Mutating a nanobody against a CPCC domain protein

The starting design is a 126-residue nanobody modelled against a cysteine-rich CPCC domain-containing protein from Pseudomonadaceae, which it meets with all three CDRs and part of its framework. None of the binders here has been made or assayed, and both the structures and the binding effects are predictions.

Target sequence: MLYTCPCCGHFSFADAPGSYEICPICFWEDDLLQLCFPDARGGANAVSLIEAQVNFVQWGACERRFRDQVRPPTIEDEKDERWFALWQRRADYPSLEEDHGGPLVAGEEACYWLRPTPGGR

Starting nanobody: QVQLQESGGGLVMTGGSLRLSCAVSGRTDDLHQAAWFRQAPGKEREFVSGMRAPNGRTYSADSVKDRFTISRDKTKNTVYLQMNSLKPEDTAVYYCAAFFISSGLSGPPRIPSVYWGQGTQVTVSS

Numbering runs sequentially along each chain, with no antibody scheme. At the centre of the site is a hydrophobic target patch, made of helical L32, L33 and C36 and the adjoining F37. The binder covers it with F99, I101 and P112 from CDR3 and its own framework F37, F47 and W116. Alongside, binder H32 and Q33 in CDR1 hydrogen-bond to the target, while in CDR2, R52 pairs with target E29 and Y59 lies along the target's G42 to A44 loop.

The first variant is V114A+Y115Q, in CDR3. V114 shares a backbone hydrogen bond with target strand residue L104, and Y115 rests on the neighbouring P103. Predicted affinity is lower than for the starting design, which remains the reference. A114 only grazes target P103, and Q115 finds no lasting partner. The loop seems to lose its hold on the strand, though either mutation could be responsible.

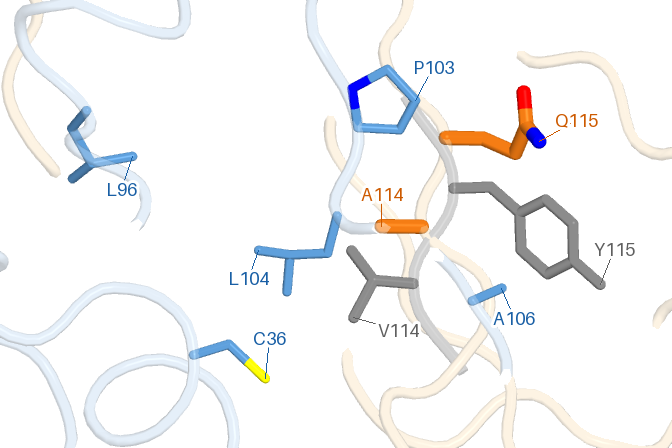
V114A+Y115Q beside target P103 and L104, with old side chains in gray, new ones in orange and target residues in blue. In every panel, a dashed line is a polar contact in that particular model; only those that persist from model to model count as bonds in the text.

Q33E+I101V changes a glutamine that hydrogen-bonds to target D31 and the L33 backbone, and an isoleucine that touches target L32. Computed binding goes down sharply. The variant cannot be placed reliably on the target, so there are no new contacts to read. A carboxylate beside target D31 would plausibly be repelled, but the smaller side chain at 101 may also contribute.

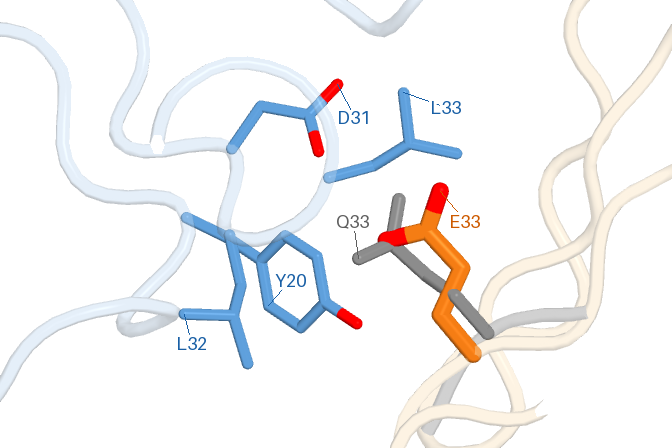
Q33E with target Y20, D31, L32 and L33.

H32D+A35E alters CDR1, where H32 lies against target G18 and Y20 and hydrogen-bonds to both, and A35 just reaches target L33. This is a much poorer predicted binder, again with no dependable binding geometry. Aspartate probably cannot replace the histidine ring against the tyrosine, and glutamate would bring a charge up to the hydrophobic patch. The two effects cannot be separated.

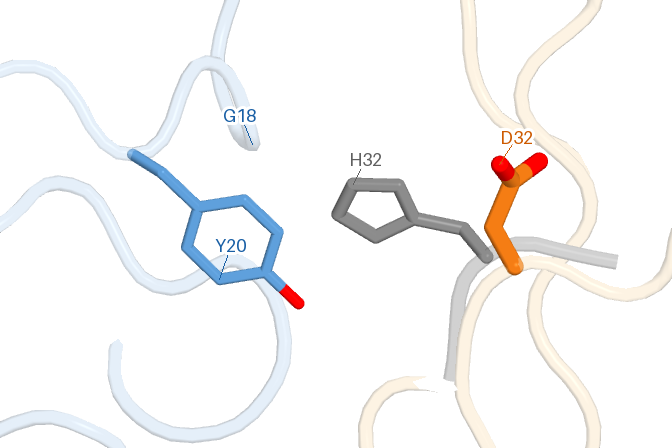
H32D, overlaid on the earlier design's pose, with target G18 and Y20.

R110D reverses the charge of a CDR3 residue that brushes target D15, A16, G18 and S19. The predicted effect is negative. D110 has no persistent contact, and a new hydrogen bond from binder Q33 to target Y20 does not compensate. With target D15 nearby, this edge of the site may prefer a positive side chain.

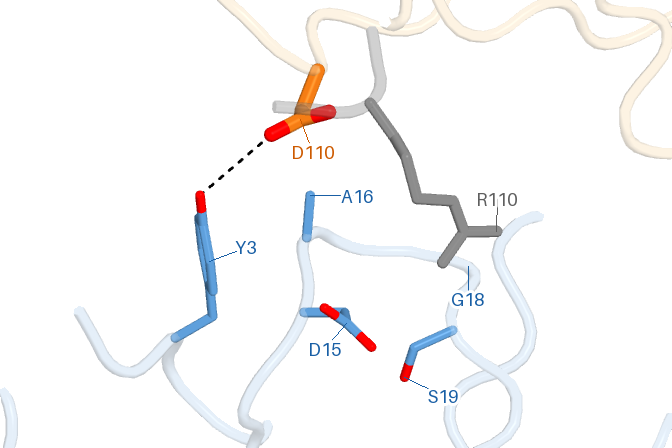
R110D near target D15, A16, G18 and S19.

P112V replaces a CDR3 proline that sits against target L32 and A106 and makes a backbone hydrogen bond with target G107. The variant is predicted to bind far more tightly and becomes the reference. V112 stays on target L32, and its backbone now pairs with A106. Binder R110 also settles onto target A16 and bonds to the P17 backbone, while binder Y59 gains a hydrogen bond to target E29. Valine keeps the position hydrophobic while adding an amide hydrogen and releasing proline's ring constraint, which likely lets the loop seat better.

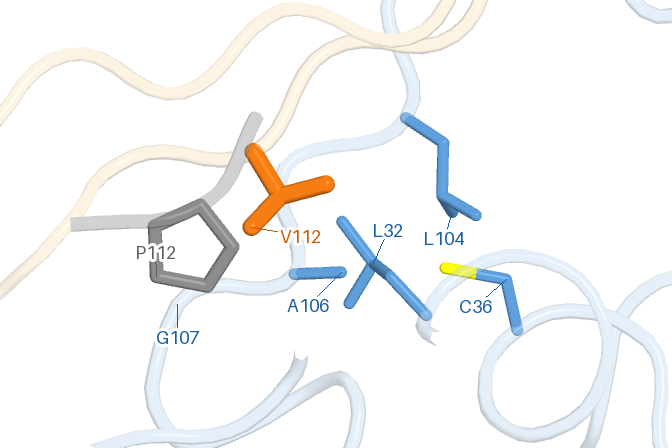
P112V with target L32, L104, A106 and G107.

On that background, R57Y+Y59W changes two CDR2 residues that engage target E29, R57 through a salt bridge and Y59 through a hydrogen bond. Y59 also leans on target G43 and A44. Computed binding goes down. Y57 makes no stable contact, and W59 touches target Y20, G43 and A44, so neither holds E29. Giving up both links may be the cost, although the bulk of tryptophan could matter too.

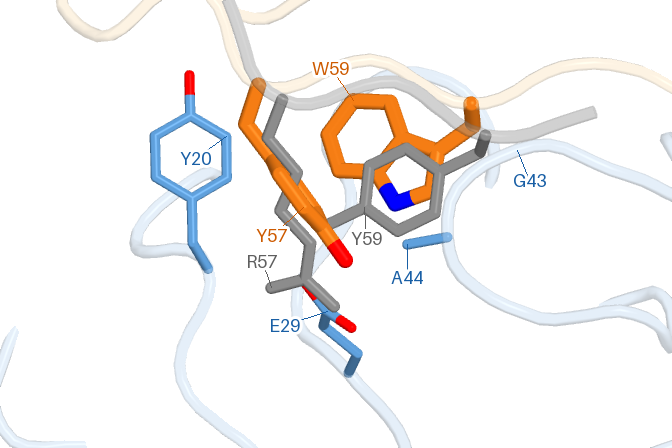
R57Y+Y59W with target Y20, E29, G43 and A44.

V112I+S113R enlarges the valine on target L32 and a serine that skims target L104. Predicted affinity is about the same, and the reference is kept. I112 still meets L32, though without the backbone bond to target A106, and R113 is as marginal as the serine. This suggests that the earlier gain at 112 does not hinge on that particular hydrogen bond.

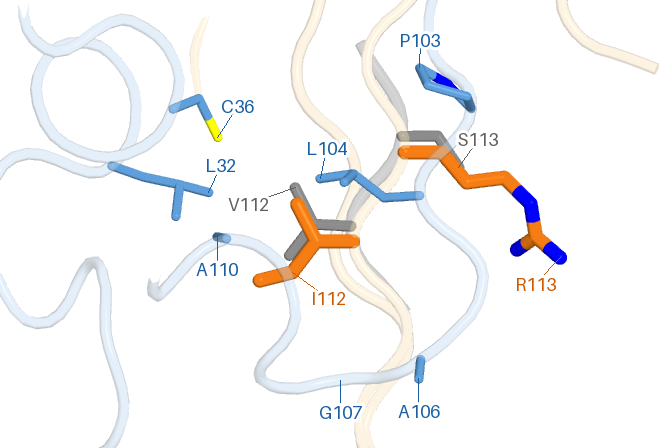
V112I+S113R among target L32, P103, L104 and A106.

F99I+Y115F changes two CDR3 aromatics, with F99 covering target L33, C36 and F37 in the reference and Y115 lying on target P103. The predicted effect is neutral, and neither mutation is carried forward. I99 contacts target L32 and L33, and F115 keeps P103. Binder V112 and V114 pick up target A110 and C36 respectively, while binder F47 leaves target L33. Apparently the patch can repack around an aliphatic residue at 99, and the hydroxyl at 115 is dispensable.

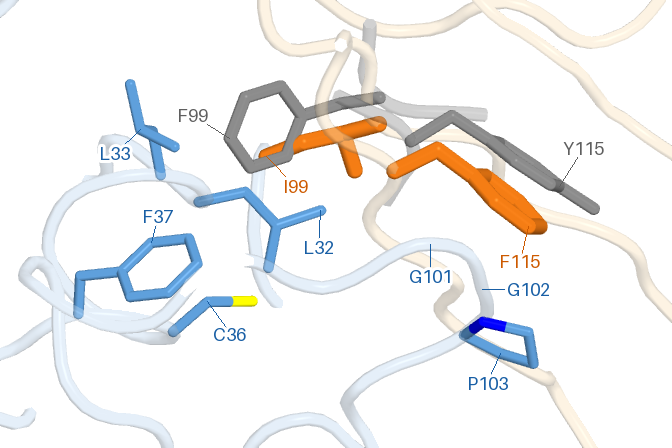
F99I+Y115F with target L32, L33, C36, F37 and P103.

F99Y+P108I adds a hydroxyl to the same ring over target L33, C36 and F37, and replaces a CDR3 proline with no regular target contact. Predicted affinity is much lower. Y99 keeps L33 and F37 but loses C36, and I108 stays out of contact. Binder R110 loses its bond to target P17, and binder V114 its packing against target L104. A hydroxyl may be costly in this nonpolar patch, or removing the proline may reshape the loop.

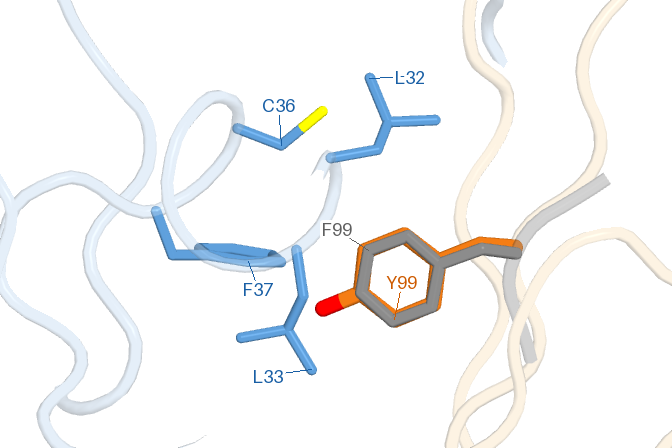
F99Y against target L32, L33, C36 and F37.

Y59N acts alone on the tyrosine that bonds to target E29 and lies over G43 and A44. The variant is predicted to bind more weakly. N59 makes only a hydrogen bond to the target G43 backbone. A small polar side chain is probably a poor substitute for nonpolar contact with this glycine-rich loop.

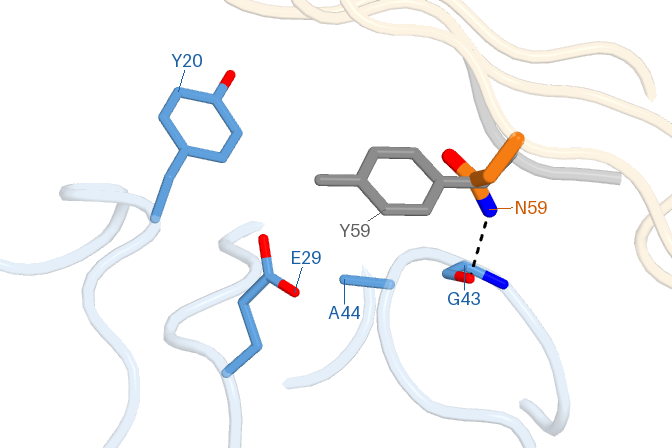
Y59N beside target Y20, E29, G43 and A44.

Y59L+V114G replaces that tyrosine again, together with a valine that now sits against target F37 and L104. The predicted effect is strongly negative. L59 retains target G43 and A44 but not E29, and G114 offers only a backbone bond to L104. Binder F99, I111 and W116 gain contacts, but H32 loses packing against target G18 and L32, and binder F47 comes off target L33. Glycine removes hydrophobic surface and may loosen CDR3, though the leucine could share the blame.

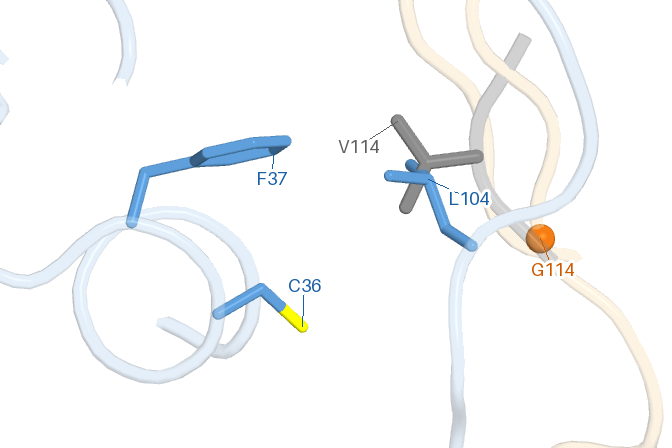
V114G with target C36, F37 and L104.

Y59V puts a small branched side chain in place of the ring that spans target E29, G43 and A44. Computed binding is essentially unchanged, and the reference keeps its tyrosine. V59 touches only target G43, so neither the ring nor its bond to E29 appears essential. The contrast with asparagine points to nonpolar character at 59, and casts more suspicion on the partner mutations R57Y and V114G without proving the case.

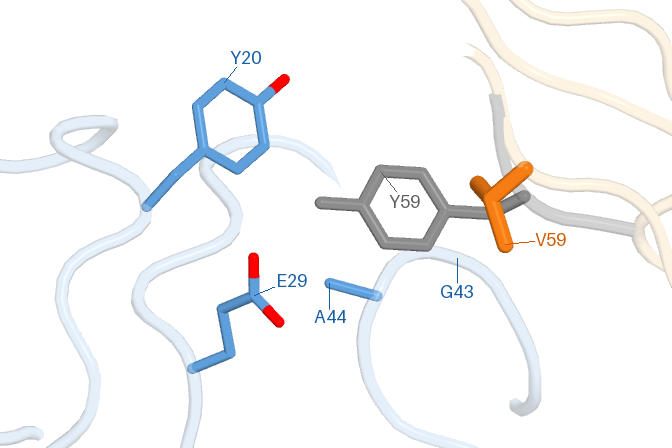
Y59V beside target Y20, E29, G43 and A44.

P54R+F99V changes a CDR2 proline with no sustained target contact and the phenylalanine over target L33, C36 and F37. This is a better predicted binder, and it becomes the reference. V99 sits against target L32 and L33, while R54 has no steady partner. Binder framework E44 gains a salt bridge to target R41, and binder Y59 reaches target Y20. In exchange, binder F47 leaves target L33 and binder R52 loses its salt bridge to target E29. The smaller valine may let the nanobody settle differently, or arginine may help through loop shape or attraction to an acidic target. Neither mutation can be credited alone.

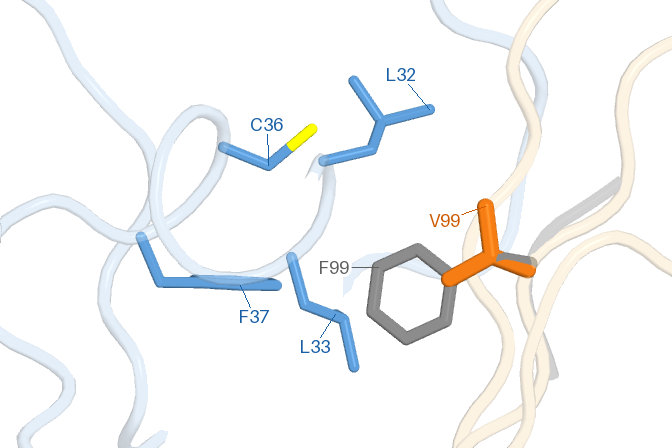
F99V against target L32, L33, C36 and F37.

A35S adds a hydroxyl to the CDR1 alanine at the fringe of target L33. Predicted affinity stays level with the new reference, so the alanine is retained. S35 makes the same glancing contact, and binder Y115 slips off target G102. There seems to be room for a small polar group here, but little for it to do.

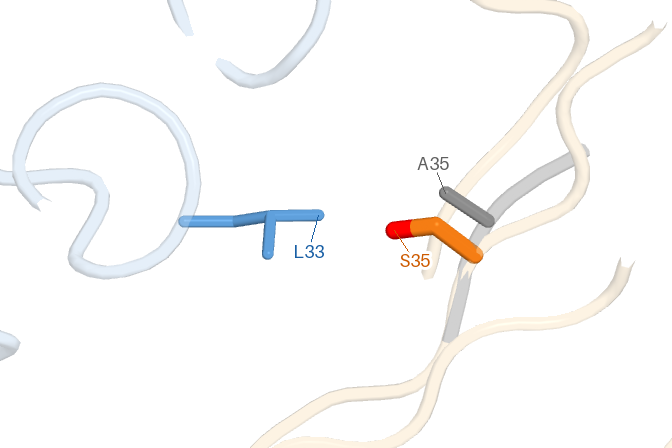
A35S next to target L33.

R52P replaces a CDR2 arginine that now simply lies against target Y20. There is no appreciable predicted effect, and the reference stands. P52 also touches Y20, while binder R110 gains a backbone bond with target G107 and binder Q39 loses a hydrogen bond to target E97. With its salt bridge already gone, position 52 probably supplies mainly carbon surface, which proline can also do.

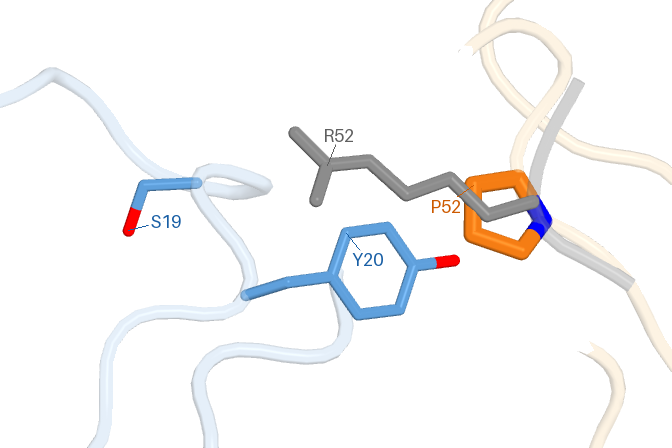
R52P with target S19 and Y20.

The best design overall is P54R+F99V+P112V. It is predicted to bind far more tightly than the starting nanobody, and its interface is modelled with confidence.

Final nanobody: QVQLQESGGGLVMTGGSLRLSCAVSGRTDDLHQAAWFRQAPGKEREFVSGMRARNGRTYSADSVKDRFTISRDKTKNTVYLQMNSLKPEDTAVYYCAAVFISSGLSGPPRIVSVYWGQGTQVTVSS

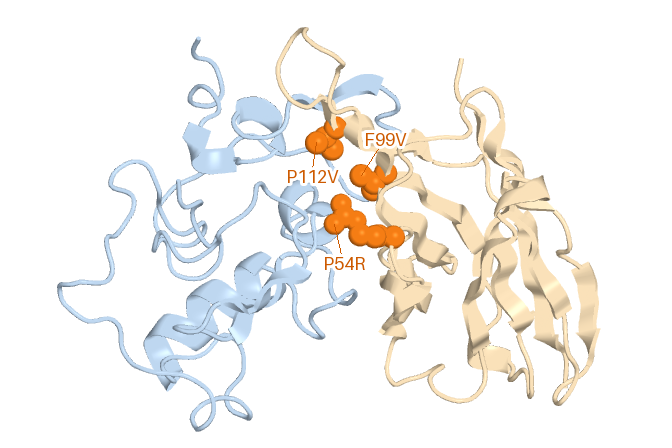
The final complex, with the target in pale blue, the binder in pale orange and the side chains of P54R+F99V+P112V as orange spheres.

The predictions favor a binder that covers target L32, L33 and F37 with nonpolar side chains, supplied here by binder V99, I101, V112, V114 and W116. The clearest gain is valine in place of proline at 112, where isoleucine also seems acceptable. Position 99 accommodates phenylalanine, isoleucine or valine. Around that core, the favored design keeps H32 and Q33 hydrogen-bonded to target G18, Y20 and D31, R57 paired with target E29, and R110 against target A16 and P17. Its framework adds contacts with target R41, L96 and E97. Binder position 59 does about equally well with tyrosine or valine, and serine at 35 and proline at 52 are tolerated.

The predictions argue against aspartate at binder position 110 and asparagine at 59. Less certainly, since these mutations come in pairs, they also disfavor acidic residues in CDR1, tyrosine at 99 or loss of P108, larger aromatics at 57 and 59, and cutting back the hydrophobic side chains at 114 and 115.